# Antibody Fv design against a Chondromyces STAS/SEC14 domain-containing protein

The target is a STAS/SEC14 domain-containing protein from Chondromyces.

Target sequence: MTGSPRPITTVRIGLHSLTLEQPDIIVSRANGGFSEPEMMALLMTVAEWVGMHGRLFWIADISRIGPICPEARRATAGIGKRTGISGCAIFGGSFQQRLITTLTVTAAKLLRTQELAPITYVPTEADARLWVSDLRNRLDLELHRASA

Starting Fv, numbered sequentially along each chain: VH: QVQLTESGPGLVAPSQSLSITCTVSGFSLNRLGVHWVRQPPGKGLEWLVVIWSNGNTDYNSALKSRLSISKDNSKSQVFLKMNSLQTDDTAMYYCARNFTASYWGQGTTLTVSS VL: DIELTQSPATLSVTPGDSVSLSCRASQSVRASLHWYQQKSHESPRLLIKYVTILESGIPSRFSGSGSGTDFTLSINSVETEDFGMYFCQQSKDDPYTFGGGTKLEIK

This is the structural model for those sequences.
């Protein structure tokens, strides 16, 4: 049985890409380091897409991520609006790349008082998609129980 | 597809009030705010006011005494009012979505003339 | 409010010239500086967001640079379709503000 392709929108942010796979998935693919402009553009695009589409899950490919400069790491602290993302699965990357990503996310959490969405690290994109599927199902069940 | 559409009276006499509506589609006013911006003929853009998703507002301080903004989330509409109109309030009035203003309405012309 | 001062007010060029437009902020806007183009009788069109990030569909002859308070929009080899008004805008603090604009016109 053939089905129609899901609508896909891709935005370039320097050498990085951010893709909306409707109905509810964002995929980012890092390529190189992040400058402050790039980090701001990434985070604000995610926030805009959440505003347009509602609940979204973020899958981040950090296989080719480079350094995140201090100004870019601090950019997350300067955002006054929630991104509103419902979960984030990160895959790829070396130990060092995962460590830097973790420190960046942790700094953002320490500087925000808002509830943060679940974050996980997994080996592959397939694993990230399974994790998102499981999370989506759990959240759907919670929403059903809350409305009952 | 994000769309914003302004509607207003077109021609208004001095000292009267402006009331214009921005109708939005493709995003929720519960999640993103809307800005109003005007442009007098042959001149630059002047930011007027924003209403944020949570209902908070910020006004251009020079115009604050004459402006008010409100919204109806269920109707996807944002309402701009400006009192005590003068001829130099003649402009194109735009609504635009917040963050980066990637999406603008086509604008509605207001002429203030006796 | 953060004031944005654009210069020059008018820039007259021949197609094929490369140009730079300046935007200066009254206080740091960090990377929250954006550039718009407006052609006659049209709504503004976002060109560049966050100083350097080209909006989808915008030709690569447009580029942005700068940081803090001093920003530049560059157009490499101006084409006839590029004539019009150019505005900078900051989104660091509410209320958002626009520069006064630079008119790019044919010499």
């Amino acid at each position: 049985m053939t089905g129609s392709p899901r609508p896909i929108t891709t935005v370039r942010i320097g050498l990085h890409s951010l893709t909306l796979e409707q109905p509810d998935i964002i995929v980012s693919r890092a390529n190189g380091g992040f400058s402050e402009p790039e980090m701001m553009a990434l985070l604000m695009t995610v926030a805009e897409w959440v505003g347009m589409h509602g609940r979204l899950f973020w899958i981040a490919d950090i296989s080719r991520i480079g350094p995140i400069c201090p100004e870019a790491r601090r950019a997350t602290a300067g955002i006054g609006k929630r991104t509103g993302i419902s979960g984030c699965a990160i895959f790829g990357g070396s130990f060092q790349q995962r460590l830097i990503t973790t420190l960046t996310v942790t700094a953002a959490k320490l500087l925000r008082t808002q509830e943060l969405a679940p974050i996980t690290y997994v080996p592959t994109e397939a694993d990230a998609r399974l994790w998102v599927s499981d999370l989506r199902n759990r959240l759907d069940l919670e929403l059903h129980r809350a409305s009952a | 597809q994000v769309q914003l559409t302004e509607s207003g009276p077109g021609l208004v006499a001095p000292s009267q009030s402006l009331s214009i509506t921005c109708t939005v589609s493709g995003f929720s006013l519960n999640r993103l705010g809307v800005h109003w911006v005007r442009q007098p003929p042959g001149k630059g853009l002047e930011w007027l006011v924003v209403i944020w998703s949570n209902g908070n507002t910020d006004y251009n301080s020079a115009l604050k005494s004459r402006l008010s903004i409100s919204k109806d989330n269920s109707k996807s509409q944002v309402f701009l009012k400006m009192n005590s109109l003068q001829t130099d309030d003649t402009a194109m009035y735009y609504c635009a979505r917040n963050f980066t203003a990637s999406y603008w309405g086509q604008g509605t012309t207001l002429t203030v003339s006796s | 409010d953060i004031e944005l001062t654009q210069s020059p007010a008018t820039l007259s060029v021949t197609p094929g010239d490369s140009v730079s437009l300046s935007c200066r902020a009254s206080q740091s806007v960090r990377a929250s500086l954006h550039w718009y183009q407006q052609k006659s009788h049209e709504s503004p069109r976002l060109l560049i967001k966050y100083v350097t990030i080209l909006e989808s569909g915008i030709p690569s002859r447009f580029s942005g640079s700068g940081s803090g308070t001093d920003f530049t929009l560059s157009i490499n080899s101006v084409e006839t379709e590029d004539f019009g008004m150019y505005f900078c805008q900051q989104s660091k603090d509410d209320p958002y503000t626009f520069g006064g604009g630079t008119k790019l016109e044919i010499k």

All structures and binding effects described here are computed predictions, and none is a laboratory measurement.

## Trial 1

Swapping heavy L32K and heavy R97Y together makes predicted binding much weaker than in the starting design. L32, in CDR-H1, rests against target G51, while R97, in CDR-H3, forms a salt bridge with target E48 and leans on M52. The variant has no reliable bound structure. Lysine adds charge at a nonpolar contact and tyrosine removes the ion pair, so either could be responsible.

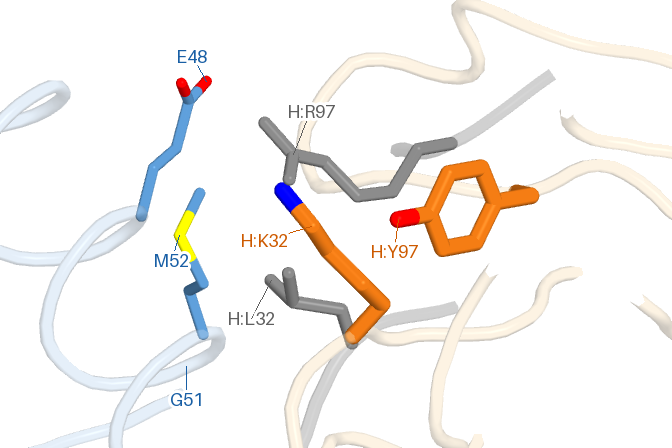
Heavy L32K and R97Y near target E48, G51 and M52, with old side chains gray, new ones orange and target residues blue. Throughout, dashed lines are the polar contacts of just the one model drawn; the description keeps to bonds found in a majority of the models.

## Trial 2

With heavy L32F and heavy T100V, predicted affinity is far lower. In the running best, L32 meets target G51 and T100, in CDR-H3, grazes E48. The variant cannot be placed with confidence. A rigid ring may fit poorly against the helix backbone at G51, or valine may be a worse neighbor for a carboxylate than threonine.

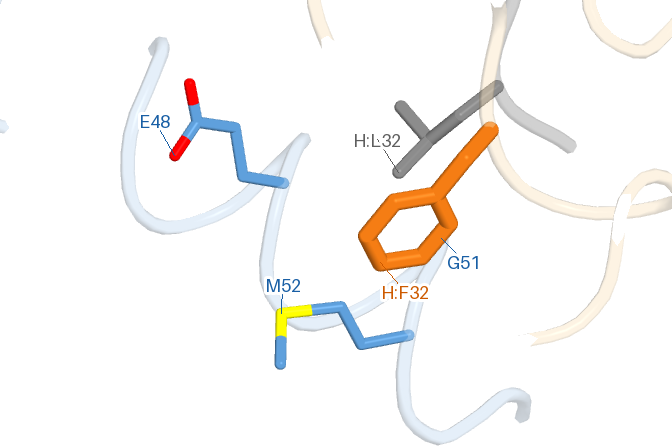
Heavy L32F, overlaid on the earlier pose, with target E48, G51 and M52.

## Trial 3

Heavy F99E with light I53Y gives much weaker predicted binding. F99, in CDR-H3, lies against target M44, A47, E48 and K81, and I53, in CDR-L2, against I13, P37, E38 and A41. No dependable pose emerges. Glutamate could be repelled by E48 despite the nearby K81, and tyrosine may be too large for the space isoleucine fills.

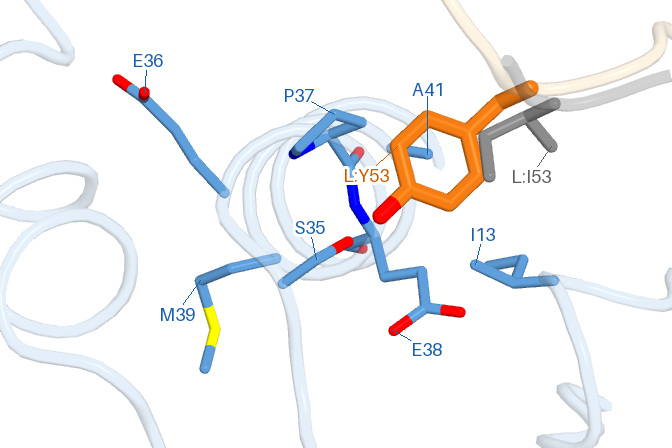
Light I53Y, overlaid on the earlier pose, among target I13, P37, E38 and A41.

## Trial 4

Predicted affinity is lower with heavy R97S and light L54R. L54, in CDR-L2, only brushes target R12, where arginine would bring like charges together. Serine is too short to reach E48 and M52 as R97 does. Both explanations are plausible, but the variant's placement is too uncertain to decide between them.

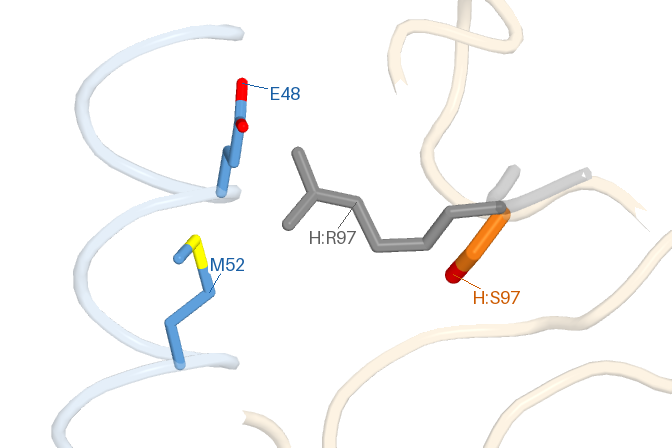
Heavy R97S beside target E48 and M52.

## Trial 5

Heavy G26F and heavy R97W leave predicted binding about the same, and neither is kept. G26, in CDR-H1, skims target M52, but F26 makes no lasting contact. W97 still lies against M52 and gives up the salt bridge, while neighboring heavy N98 now touches and hydrogen bonds to E48. The ion pair therefore seems replaceable when other contacts cover both target residues.

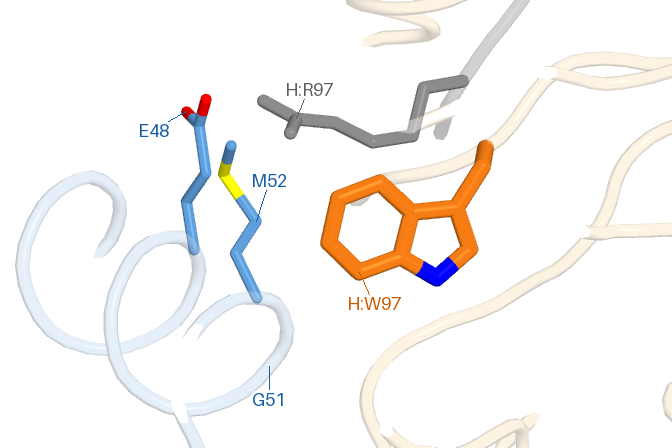
Heavy R97W with target E48, G51 and M52.

## Trial 6

The pair heavy F27W and light R30Y sharply lowers predicted affinity. F27, in CDR-H1, sits on target M52. R30, in CDR-L1, forms a salt bridge with E36, though it is also close to the like-charged R74. The variant finds no convincing pose. Tyrosine would relieve that repulsion at the cost of the ion pair, and tryptophan may crowd M52.

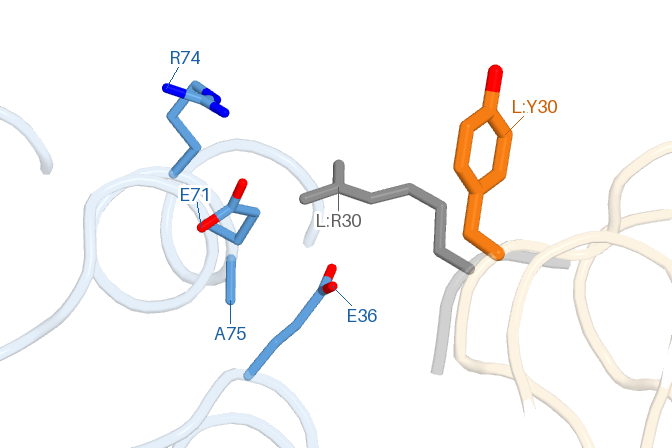
Light R30Y, overlaid on the earlier pose, near target E36, E71 and R74.

## Trial 7

Predicted binding is much weaker with heavy S28N and light S32Y. Both serines make only glancing contact, heavy S28 with target G51 and light S32 with M40. Neither replacement can be reliably positioned. Such slight contacts do not explain the loss, though there may be little room for larger side chains, particularly tyrosine.

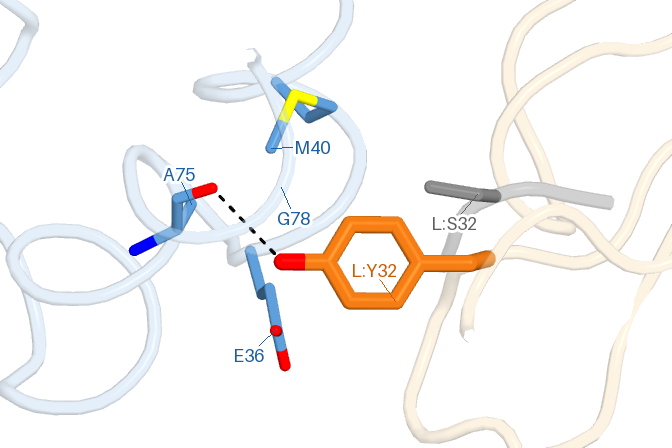
Light S32Y near target E36, M40, A75 and G78.

## Trial 8

The single swap heavy G33D raises predicted affinity, and this design becomes the running best. Neither glycine nor aspartate at this CDR-H1 position holds a steady target contact, and light I53 loses touch with target I13. The contacts do not explain the gain. Replacing a flexible glycine might help set the loop's shape.

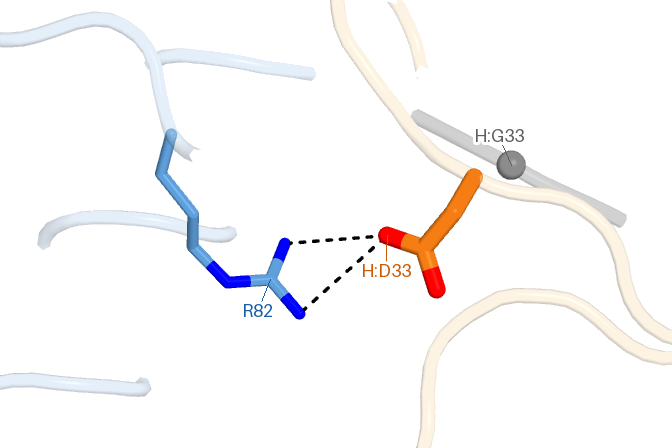
Heavy G33D and target R82.

## Trial 9

Heavy D58T plus heavy R97S makes predicted binding far weaker than in the running best. D58, in CDR-H2, has no persistent target contact, whereas R97 lies against E48 and pairs with its charge. The variant's pose is unresolved. Serine at 97 has now accompanied a loss with different partner swaps, which casts suspicion on it without isolating it.

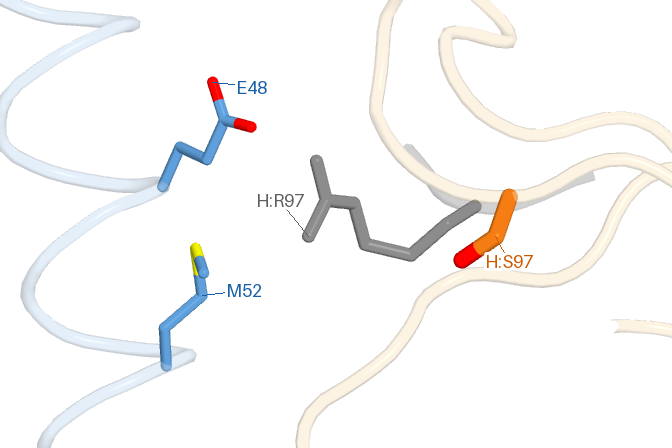
Heavy R97S next to target E48 and M52.

## Trial 10

With light Y50Q and light I53N, predicted affinity is much lower. In CDR-L2, Y50 covers target P37, M40, A41 and M44, and I53 adjoins it over P37, E38 and A41. No trustworthy complex is predicted. This face of the helix is largely nonpolar, and polar amides probably cover it less well than a ring and a branched hydrocarbon.

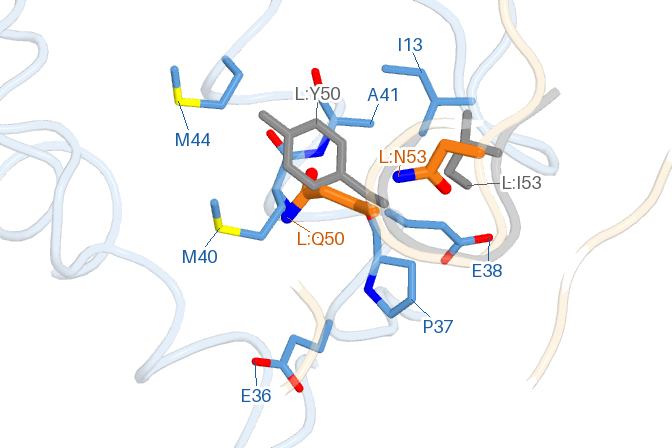
Light Y50Q and I53N, overlaid on the earlier pose, along target P37, E38, M40, A41 and M44.

## Trial 11

Light I53W and light S56L together give far weaker predicted binding. I53 nestles against target P37, E38 and A41, while S56 just reaches V11. The variant has no well-defined placement. Both swaps add hydrophobic surface, so if position 53 is the cause, its shape probably matters as well as its nonpolar character.

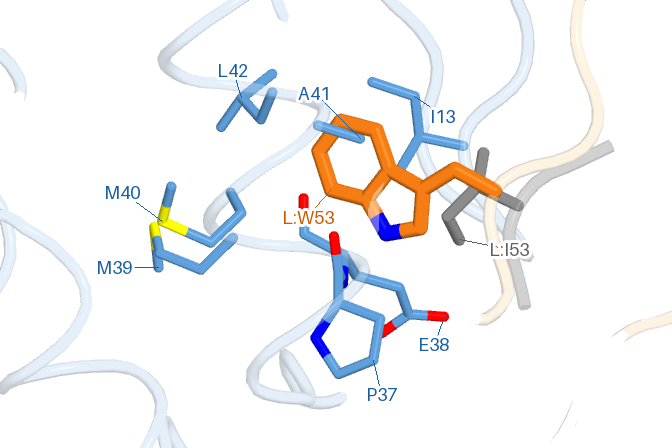
Light I53W, overlaid on the earlier pose, among target I13, P37, E38 and A41.

## Trial 12

Predicted binding is stronger with heavy N98P and light T52S, and both join the running best. N98 grazes target E48, whereas P98 has no steady contact. Light S52 brushes P37 just as threonine does.

The changes appear elsewhere. Heavy V2 gains contact with target M52, heavy L32 with E48 and heavy T100 with M44. Heavy R97 lies less closely against E48, and heavy F99 leaves M44. Proline may reshape CDR-H3 by restricting its backbone, but neither swap is tested alone.

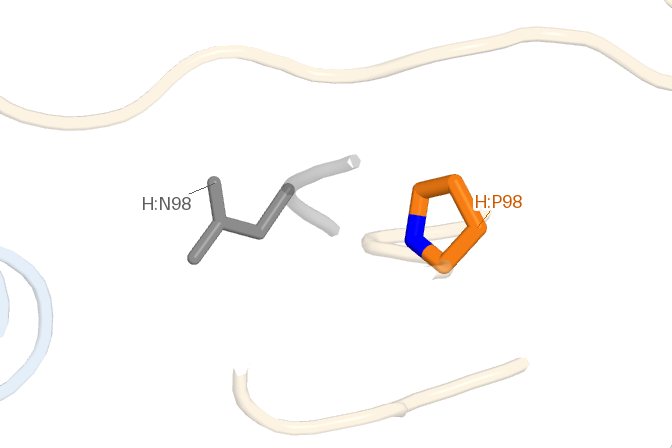
Heavy N98P, with the old binder overlaid on the new pose and no target residue close enough to draw.

## Trial 13

Heavy N30S with heavy A101Y leaves predicted affinity essentially unchanged, so the running best stands. Position 30 makes no steady target contact in either form. In CDR-H3, A101 touches target E48, and Y101 keeps that contact while adding a hydrogen bond to W49. The extra bond brings no net benefit in this pairing.

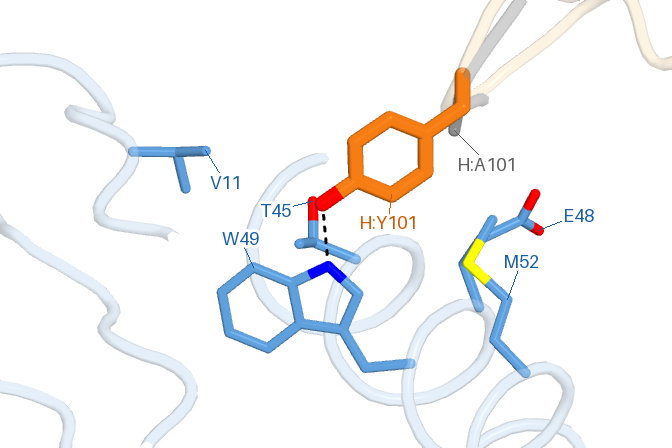
Heavy A101Y near target T45, E48, W49 and M52.

## Trial 14

On its own, light I53R makes predicted binding much weaker. In the running best, I53 contacts target I13, P37, E38 and A41, and with arginine the pose becomes uncertain. Although E38 offers an opposite charge, the site appears to prefer a compact nonpolar side chain. That reading also fits the paired losses with tyrosine, asparagine and tryptophan here.

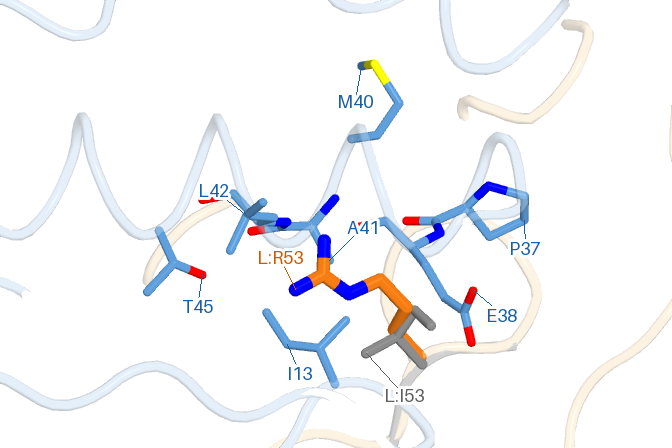
Light I53R, overlaid on the earlier pose, among target I13, P37, E38 and A41.

## Trial 15

Combining heavy N56K and heavy A101Y gives higher predicted affinity, and both are carried forward. Position 56, in CDR-H2, has no stable target contact before or after. Y101 extends alanine's contact with target E48 to T45, a turn away along the helix, while heavy L32 loses E48. The broader ring may help, but the same tyrosine brings no gain alongside N30S, so it cannot take sole credit.

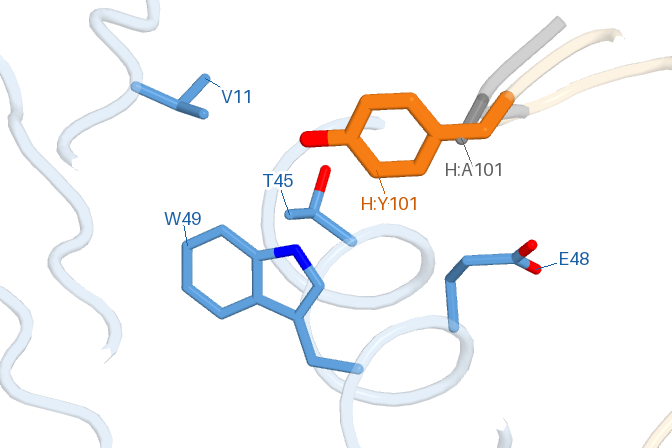
Heavy A101Y near target V11, T45, E48 and W49.

## What the target wants from a binder

The best design overall comes from trial 15 and carries heavy G33D, N56K, N98P and A101Y with light T52S. Its predicted binding is much stronger than the starting design's, and its interface is modelled with confidence.

Final Fv: VH: QVQLTESGPGLVAPSQSLSITCTVSGFSLNRLDVHWVRQPPGKGLEWLVVIWSNGKTDYNSALKSRLSISKDNSKSQVFLKMNSLQTDDTAMYYCARPFTYSYWGQGTTLTVSS VL: DIELTQSPATLSVTPGDSVSLSCRASQSVRASLHWYQQKSHESPRLLIKYVSILESGIPSRFSGSGSGTDFTLSINSVETEDFGMYFCQQSKDDPYTFGGGTKLEIK

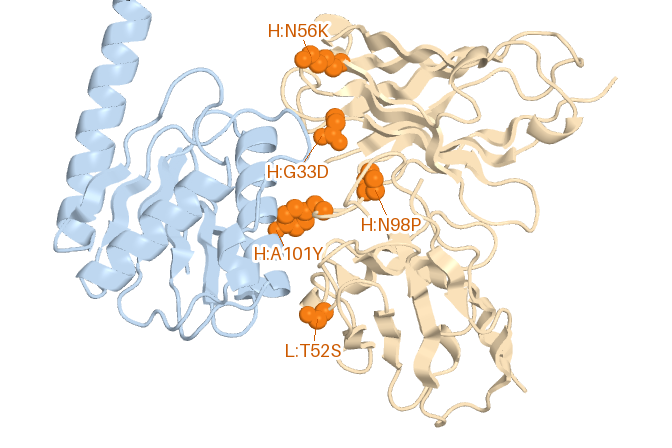
The whole final complex, with the target pale blue, the binder pale orange and side chains that differ from the start as orange spheres.

The predictions favor a binder that follows the target helix from E36 to M52, with nonpolar cover along its face and positive charges at E36 and E48. Near its beginning, light R30 pairs with target E36 and hydrogen bonds to the backbone of E71, despite nearby R74. Light A31 sits against E36 and P37. Aromatic light Y50 covers M40, A41 and M44, and compact, aliphatic light I53 fits against P37, E38 and A41.

Farther along, heavy T100 meets target M44, heavy Y101 spans T45 and E48, and heavy R97 supplies the salt bridge to E48. Hydrophobic and aromatic heavy V2, F27, L32 and Y103 gather around M52, while heavy L32 and R31 rest on G51.

The predictions also favor keeping aspartate at heavy 33 and, as a pair, heavy P98 and light S52, although none makes a substantial target contact. The clearest swap to avoid is arginine at light 53. Paired swaps also argue, less directly, against aromatic or polar residues there, serine at heavy 97, lysine or phenylalanine at heavy 32, and giving up light R30 or Y50.